Client: My target is a dihydrodipicolinate synthase family protein, with this sequence: MSAVRAGISGIMLPTVFPSLDHALPVLWDHVRRRPVRAAHRDFIRLCIGPGGGDGVAECLSRGGRWSVTLYIGDMTDWTAHPITITTRHAP

My starting binder is an antibody Fv: VH: EVQLVESGAEVKKPGSSVKVSCKASGGFLSQYSVSWVRQAPGQGLEWMGRITPQLGLARYAQKFQGRVTITADESTSTAYMELSSLRSEDTAVYYCARTNLDGPNFAMEYWGQGTTVTVSS VL: QSALTQPASVSGSLGQSVTISCTGTSSDVGDLDDVSWYQQHPGKAPNLMIYDTKRASGVSNRFSGSKSGNTASLTISGLQAEDEADYYCSSVGISQPGVFGGGTKLTVL

Predicted structure:
């Protein structure tokens, strides 16, 4: 069980969690309520939502860091919010 | 500007394997997938599979399941497609394409120039 | 279930408009809401023209995309000789395998 630091730029300040399993539900709660295109929400759900997290865990095990960008809005008027997860005390 | 550079043309015998590489210049994007698409002479485009590193997941068209392996090496910004048990009907141009764009969409915006693979005796 | 269906060919005269259709089942077109269109000239890689209903960067405003029900459409107005090419629709989702339509050869008369 490794602590992680997770945040969403402009939405959720970086926060330390006891484990990835603790961080993922909190990250997902910030995303599921945003006006996000359905296909993009499905991608983010597969990453960090219910039943997700395997890809995140694999990336963290290899390099201590995982990131994707959350896009809020539609195809013509959107803002970009990187979601970043790092292992605590990783080199 | 992202450019996708594929490995050179290949001539292969039936029953062998081929591995095509696709290197992305201009660095990584944090959100991307790499698809492989082939086109036999005089035929249409055929989607073979995709790797999405952020999901830890490769997905293949049913037709190629069991014969194709798609991998990526993020440290070198290179994706690979390996097709085994080659037949003459596998003669085609093989394209890599990146399905991640700036913005909330997943269209294949960047394409390699194609790798011609010829399978003949 | 299956593929996106396109007509094998369409033709139009210089200056006219043509529309190329791309029809799928509700699970292919309706579920993903992201149909894209690609132009391919002989011997060249495909180029992205339309994603969803928006033009890709650098694409002429003579190209437009639309969607209604299970059908996406590419419309090319003011036909020019260089528009003669093969056109493919594609439906791409993260959780589903990708798919291409069979392609449509556009002939400019």
């Amino acid at each position: 069980m490794s602590a992680v630091r997770a945040g969403i730029s402009g939405i959720m300040l970086p926060t330390v969690f006891p484990s990835l399993d603790h961080a993922l539900p909190v990250l997902w709660d910030h995303v599921r309520r945003r006006p996000v295109r359905a296909a993009h929400r499905d991608f983010i759900r597969l990453c960090i939502g219910p039943g997700g997290g395997d890809g995140v865990a694999e990336c963290l095990s290899r390099g201590g860091r995982w990131s994707v960008t959350l896009y809020i809005g539609d195809m013509t008027d959107w803002t970009a919010h990187p979601i970043t997860i790092t292992t605590r005390h990783a080199p | 500007e992202v450019q996708l550079v594929e490995s050179g043309a290949e001539v292969k015998k039936p029953g062998s394997s081929v591995k095509v590489s696709c290197k992305a210049s201009g660095g990584f994007l944090s959100q991307y997938s790499v698809s492989w698409v082939r086109q036999a002479p005089g035929q249409g485009l055929e989607w073979m599979g995709r790797i999405t590193p952020q999901l830890g997941l490769a997905r293949y068209a049913q037709k190629f399941q069991g014969r194709v392996t798609i991998t990526a090496d993020e440290s070198t910004s290179t994706a690979y497609m390996e097709l085994s048990s080659l037949r003459s009907e596998d003669t085609a141009v093989y394209y890599c394409a990146r399905t991640n764009l700036d913005g909330p969409n997943f269209a294949m915006e960047y394409w390699g120039q194609g790798t011609t693979v010829t399978v003949s005796s | 279930q299956s593929a996106l269906t396109q007509p094998a060919s369409v033709s139009g005269s210089l200056g006219q408009s043509v529309t190329i259709s791309c029809t799928g089942t509700s699970s292919d077109v309706g579920d993903l809401d992201d149909v894209s269109w690609y132009q391919q000239h002989p011997g060249k890689a495909p180029n992205l023209m339309i994603y969803d209903t928006k033009r890709a960067s650098g694409v002429s405003n003579r190209f437009s995309g639309s969607k209604s029900g299970n059908t996406a459409s590419l419309t090319i107005s003011g036909l020019q000789a260089e528009d003669e090419a093969d056109y493919y629709c594609s439906s791409v989702g993260i959780s589903q395998p990708g798919v291409f339509g069979g392609g449509t050869k556009l002939t400019v008369l």

Where on the target does it sit?

Consultant: Every structure and binding outcome we discuss comes from computational prediction, and none is measured. The site combines a helical stretch around A39, H40, F43 and L46, a strand running from W66 to Y71, and nearby R37, M75 and W78. Target residues have no prefix, while binder residues take H: for the heavy chain or L: for the light. Numbering is sequential along each chain. Each mutant is made from, and compared with, the best design so far, the incumbent.

Client: So if I introduce G to T at position H:103, does binding go down?

Consultant: Yes, predicted binding drops sharply. H:G103, in CDR-H3, makes a backbone hydrogen bond to Y71. The mutant has no reliable pose, so the cause is an inference: a branched side chain may not fit here, or the loop may need glycine's backbone freedom.

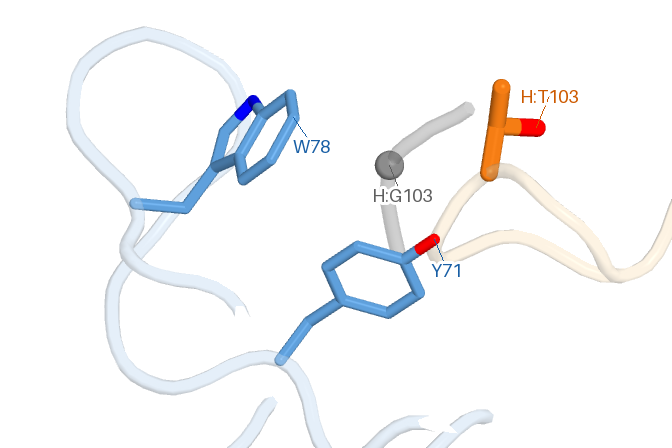
G to T at position H:103 near Y71 and W78, with the old residue gray, the new one orange and target residues blue. Throughout, dashed lines are the polar contacts of just the one model drawn; some don't hold up in repeat predictions, and the text doesn't count them.

Client: True or false: P to Y at position H:53 would boost affinity for the target.

Consultant: False; computed affinity stays about level, and the incumbent stands. H:P53, in CDR-H2, only grazes C59. Tyrosine reaches R62 as well, but both contacts are faint, so the larger ring apparently buries little useful surface.

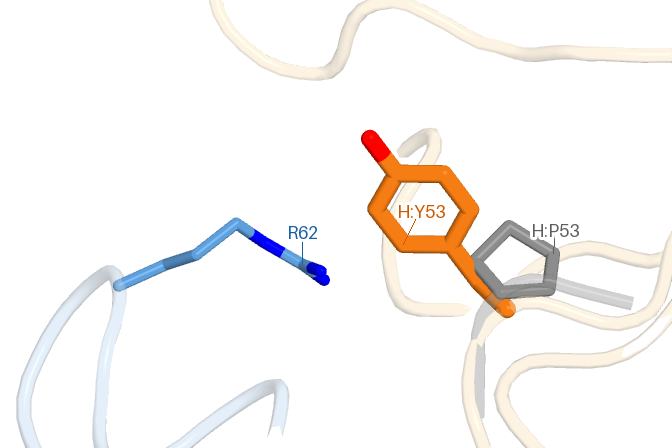
P to Y at position H:53, with target residue R62.

Client: Is it true that D to E at position H:102 would leave binding unaffected?

Consultant: Yes, it is predicted to be essentially unaffected, so aspartate stays. H:D102, in CDR-H3, brushes Y71, and glutamate finds no consistent partner. The same charge on a longer arm seems to lose little and gain little.

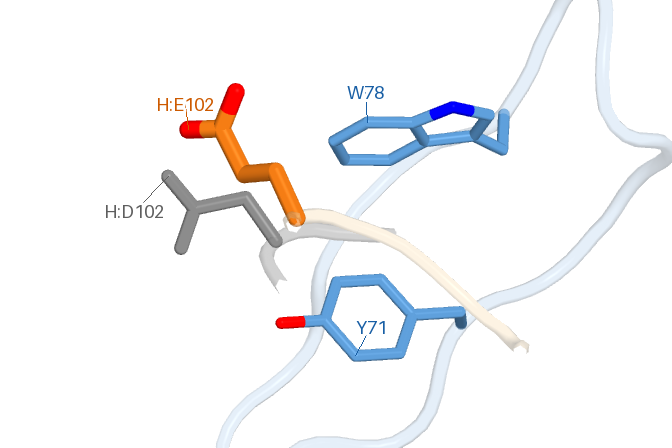
D to E at position H:102, with target residues Y71 and W78.

Client: I need a binder at least as good as the incumbent. Does the mutant with D to F at position H:102 clear that bar?

Consultant: No, its predicted binding falls short. Aspartate has only that light touch on Y71, yet with phenylalanine the binder cannot be placed with confidence. A rigid, bulky ring may be hard to accommodate beside the target strand.

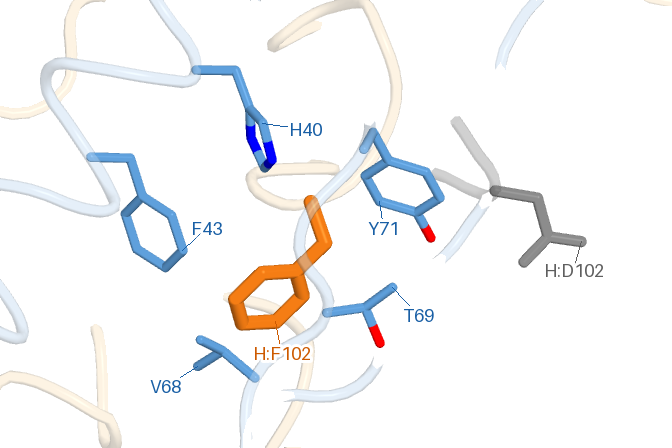
D to F at position H:102, laid onto the incumbent's pose, with target residues H40, F43, V68, T69 and Y71.

Client: If I introduce L to D at position H:55, does binding go down?

Consultant: Yes, it drops in the model. H:L55, in CDR-H2, rests against F43, L46 and C47, a nonpolar patch. The aspartate mutant has no trustworthy pose. A short, charged side chain probably pays to shed its water here and gets little in return.

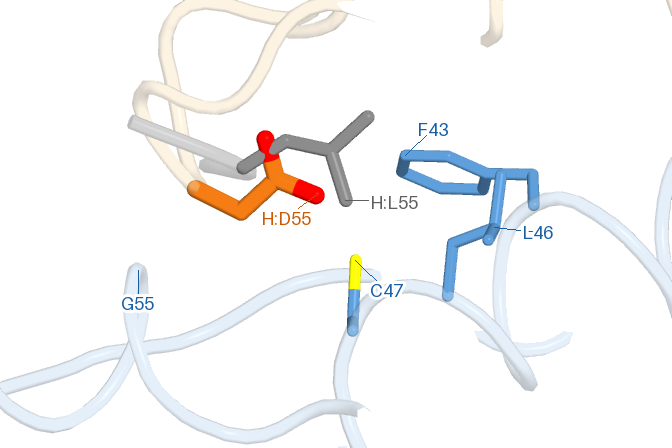
L to D at position H:55, with target residues F43, L46, C47 and G55.

Client: True or false: Q to M at position H:31 would boost affinity.

Consultant: True, predicted affinity goes up, and this mutant becomes the incumbent. H:Q31, in CDR-H1, hydrogen bonds to the T69 backbone. Methionine instead lies against F43, whose ring plausibly suits a flexible, nonpolar neighbour.

The pose also shifts. H:D102 gains hydrogen bonds to the backbone and side chain of T69, and L:I94 reaches L46. Meanwhile H:G103 loses its bond to Y71, and H:P104 and H:N105 come away from M75. The benefit may lie in this whole rearrangement.

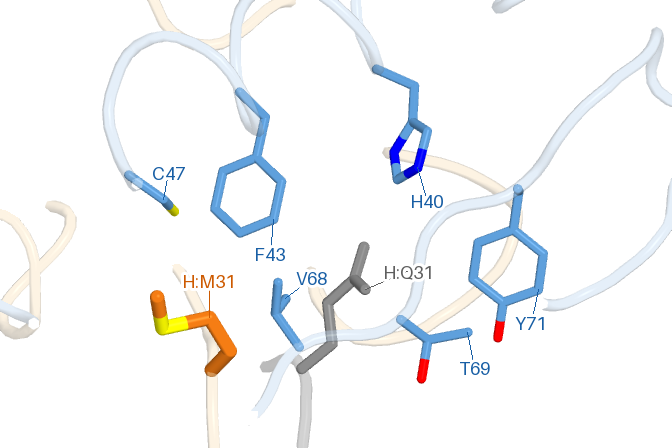
Q to M at position H:31, with target residues including F43, V68 and T69.

Client: Is it true that G to Y at position H:103 would leave binding unaffected?

Consultant: No, binding is expected to drop steeply. H:G103 now only skims Y71, yet tyrosine leaves the binder without a dependable pose. A glycine can matter with hardly any contact, perhaps because it lets a loop turn in a tight space.

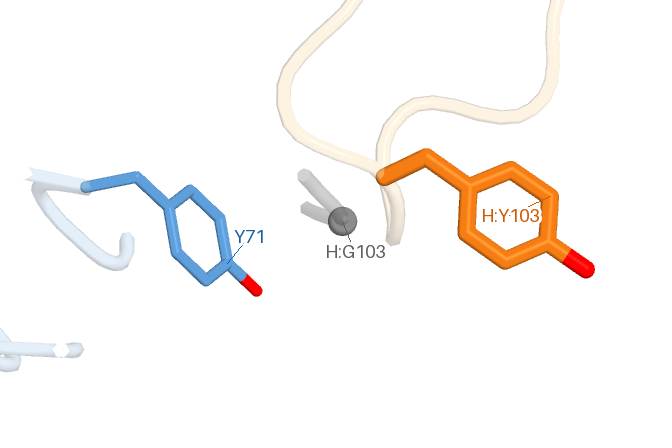
G to Y at position H:103, with target residue Y71.

Client: With H:M31 in place, is the mutant with G to T at position H:103 at least as good as the incumbent?

Consultant: No, it is predicted to fall far short. Again, threonine gives no convincing pose. The penalty appears whether glycine bonds to Y71 or merely brushes it, which points to room or loop shape more than to that hydrogen bond.

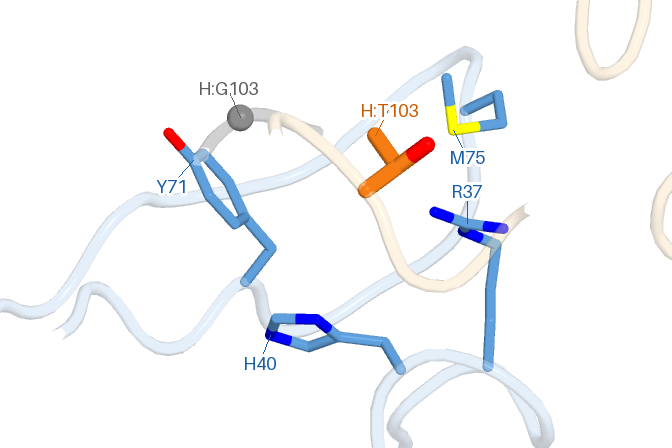
G to T at position H:103, laid onto the incumbent's pose, with target residues R37, H40, Y71 and M75.

Client: So if I introduce L to V at position H:101, does binding go down?

Consultant: Yes, computed binding drops. Both side chains meet F43 from CDR-H3, and the mutant even adds packing of H:D102 against V68 and H:P104 against M75. The contacts don't explain the loss, though the shorter valine may fit the ring less snugly.

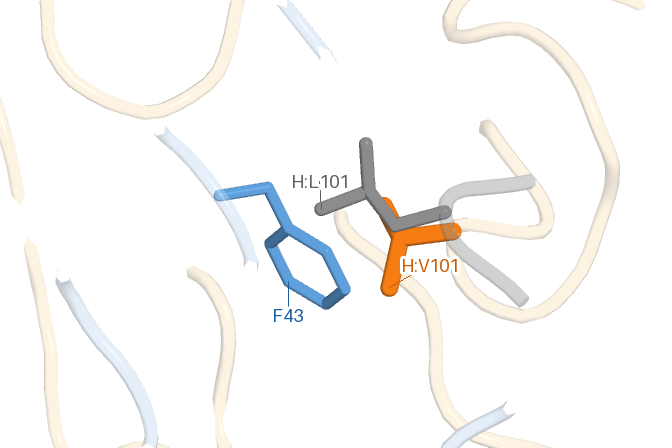
L to V at position H:101, with target residue F43.

Client: True or false: F to Y at position H:106 would boost affinity.

Consultant: False; modelled affinity stays about level, so phenylalanine remains. At this CDR-H3 position, either ring sits against A39, H40 and F43. Tyrosine adds a hydrogen bond to H40, while L:I94 loses its contact with L46. These may offset each other, or the new bond may be worth little more than one to water.

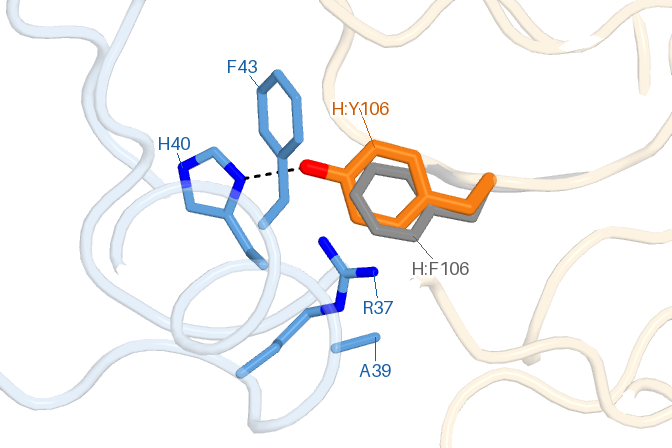
F to Y at position H:106, with target residues R37, A39, H40 and F43.

Client: Is it true that D to M at position H:102 would leave binding unaffected?

Consultant: Yes, essentially unaffected in the prediction, and the incumbent stays. Methionine gives up aspartate's hydrogen bonds to T69 for packing against V68 and a backbone hydrogen bond to Y71. Elsewhere, H:P104 regains M75 and L:S95 loses a backbone hydrogen bond to D42. It looks like an even trade.

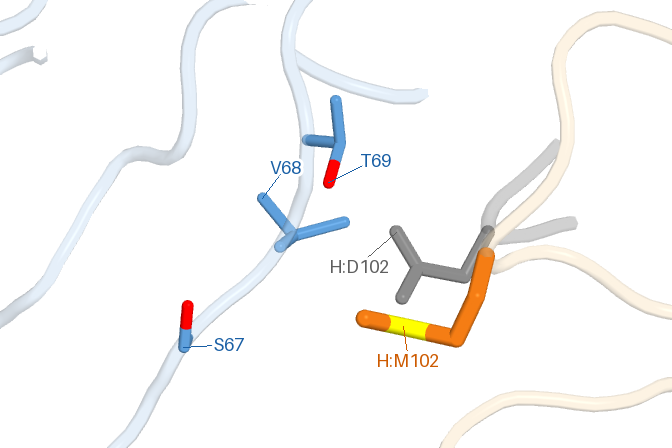
D to M at position H:102, with target residues S67, V68 and T69.

Client: I need to at least match the incumbent. Does F to L at position H:106 clear that bar?

Consultant: No, its computed binding falls short. Phenylalanine spans A39, H40 and F43, whereas leucine keeps only A39. New packing of H:P104 against M75 and L:D34 against A39 evidently doesn't compensate. Since tyrosine is tolerated, this face of the helix seems to want a broad aromatic ring.

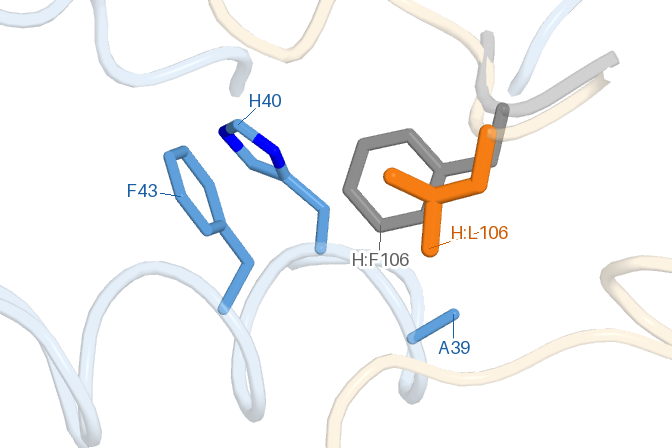
F to L at position H:106, with target residues A39, H40 and F43.

Client: If I introduce I to W at position L:94, does binding go down?

Consultant: Yes, it is predicted to drop. L:I94, in CDR-L3, nestles against F43 and L46. The mutant adopts a different pose, with tryptophan against L24, P25, W28, G49 and P50. The indole is probably too large for the original spot, and its many neighbours in the new pose don't amount to a better interface.

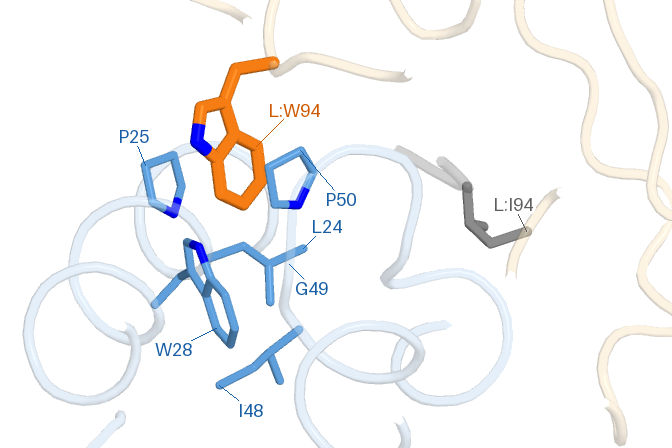
I to W at position L:94, with the old binder laid onto the new pose near target residues L24, P25, W28, G49 and P50.

Client: True or false: M to F at position H:31 would boost affinity.

Consultant: False; predicted affinity stays about level, and methionine is kept. Phenylalanine retains the F43 contact and extends to W66 and V68, with no clear return. What the two share, a nonpolar surface against F43, may be what counts.

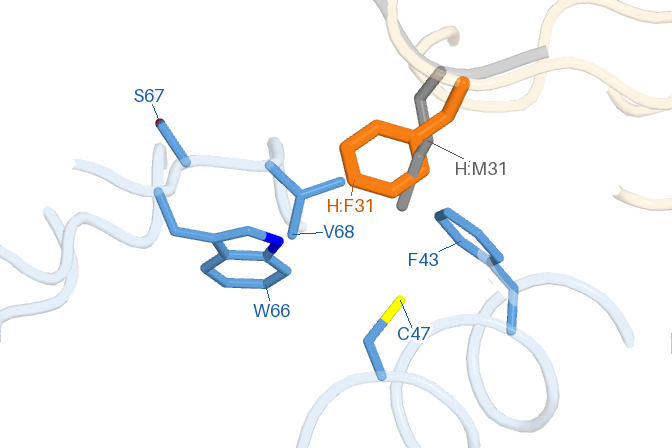
M to F at position H:31, with target residues including F43, W66 and V68.

Client: Is it true that I to V at position L:94 would leave binding unaffected?

Consultant: Yes, modelled binding is essentially unaffected, so isoleucine carries on. Valine is one carbon smaller but still reaches both F43 and L46. Either compact, branched side chain appears to be enough here.

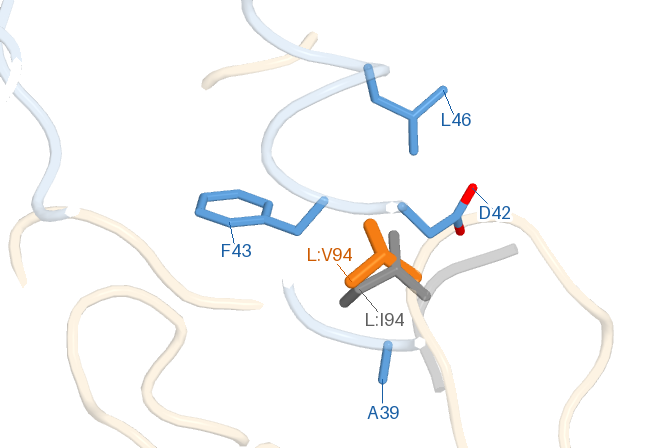
I to V at position L:94, with target residues A39, D42, F43 and L46.

Client: My bar is still the incumbent. Does the mutant with D to Q at position H:102 clear it?

Consultant: Yes, it is predicted to surpass it, and it becomes the incumbent. Aspartate bonds only to T69. Glutamine hydrogen bonds to the backbones of S67 and T69, lies against V68 and makes a backbone hydrogen bond to Y71. H:P104 also regains M75.

An amide can both donate and accept hydrogen bonds, which suits an exposed strand backbone. That may be what sets it apart: glutamate has similar reach but no side-chain donor, methionine offers packing without the amide, and phenylalanine is both nonpolar and bulky. Glutamate and phenylalanine are judged without H:M31, though, so those comparisons are looser.

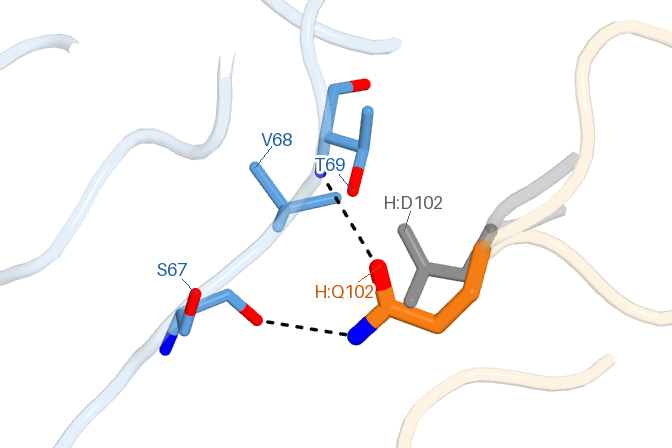
D to Q at position H:102, with target residues S67, V68 and T69.

Client: So if I introduce P to R at position H:104, does binding go down?

Consultant: Yes, predicted binding drops heavily. H:P104, in CDR-H3, tucks against Y71, M75 and W78 while its backbone hydrogen bonds to R37. The arginine mutant has no reliable placement. It likely loses proline's compact fit and loop stiffening, and it may bring a positive charge close to R37.

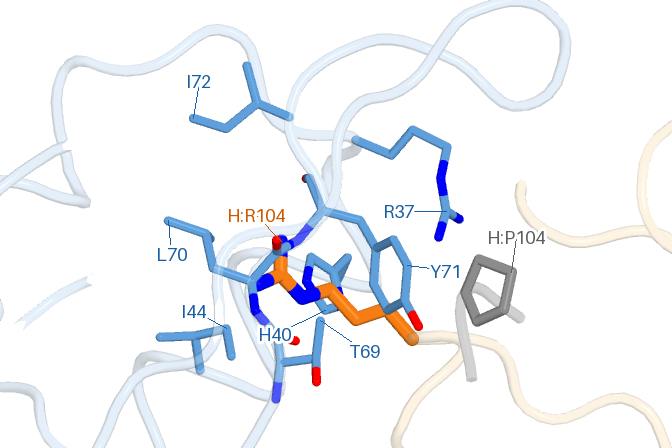
P to R at position H:104, laid onto the incumbent's pose, with target residues including R37, H40 and Y71.

Client: True or false: T to I at position H:52 would boost affinity.

Consultant: True, computed affinity goes up, making this the incumbent. H:T52, in CDR-H2, has no lasting contact with the target, whereas isoleucine presses against F43. It keeps threonine's branching but swaps the hydroxyl for hydrocarbon, which should suit that ring. H:L55 moves from F43 to G55, L:D34 gains a hydrogen bond to the A39 backbone, and L:V92 settles against A39, so these adjustments may contribute too.

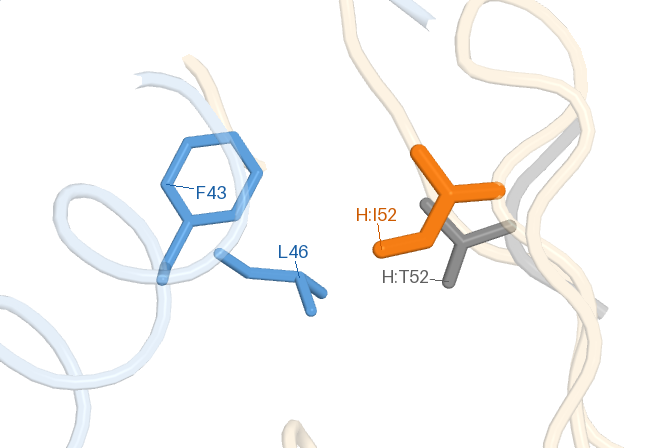
T to I at position H:52, with target residues F43 and L46.

Client: Which design comes out best overall?

Consultant: The one combining Q to M at position H:31, D to Q at position H:102 and T to I at position H:52. It is predicted to bind far better than the start, with a confidently modelled interface. Its sequence is: VH: EVQLVESGAEVKKPGSSVKVSCKASGGFLSMYSVSWVRQAPGQGLEWMGRIIPQLGLARYAQKFQGRVTITADESTSTAYMELSSLRSEDTAVYYCARTNLQGPNFAMEYWGQGTTVTVSS VL: QSALTQPASVSGSLGQSVTISCTGTSSDVGDLDDVSWYQQHPGKAPNLMIYDTKRASGVSNRFSGSKSGNTASLTISGLQAEDEADYYCSSVGISQPGVFGGGTKLTVL

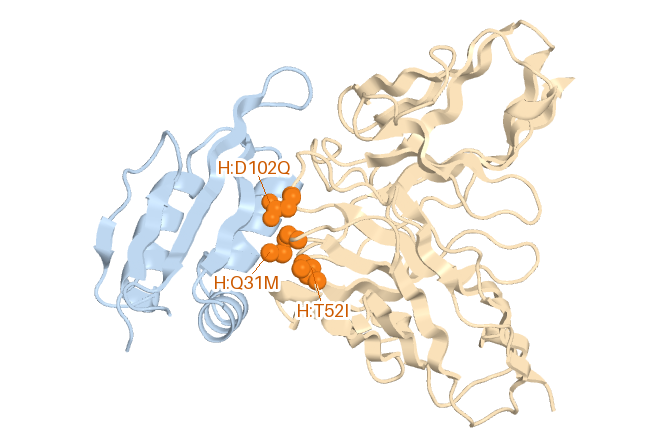
The whole final complex, with the target pale blue, the binder pale orange and the side chains that differ from the start as orange spheres.

Client: What does this target want from a binder?

Consultant: The predictions favor nonpolar side chains gathered around F43: methionine or phenylalanine at H:31, isoleucine at H:52, leucine at H:101, phenylalanine or tyrosine at H:106, and isoleucine or valine at L:94. Along the strand they favor glutamine at H:102 to bond with the target backbone, followed by glycine at H:103 and proline at H:104, which meets Y71, M75 and W78. The modelled interface also includes a salt bridge from L:D34 to R37 and hydrogen bonds from L:S95 to D42 and R45, though no mutant tests them.

The predictions weigh most heavily against replacing H:G103 or putting arginine at H:104. They also disfavor aspartate at H:55, large rings at H:102 or L:94, and smaller side chains at H:101 or H:106.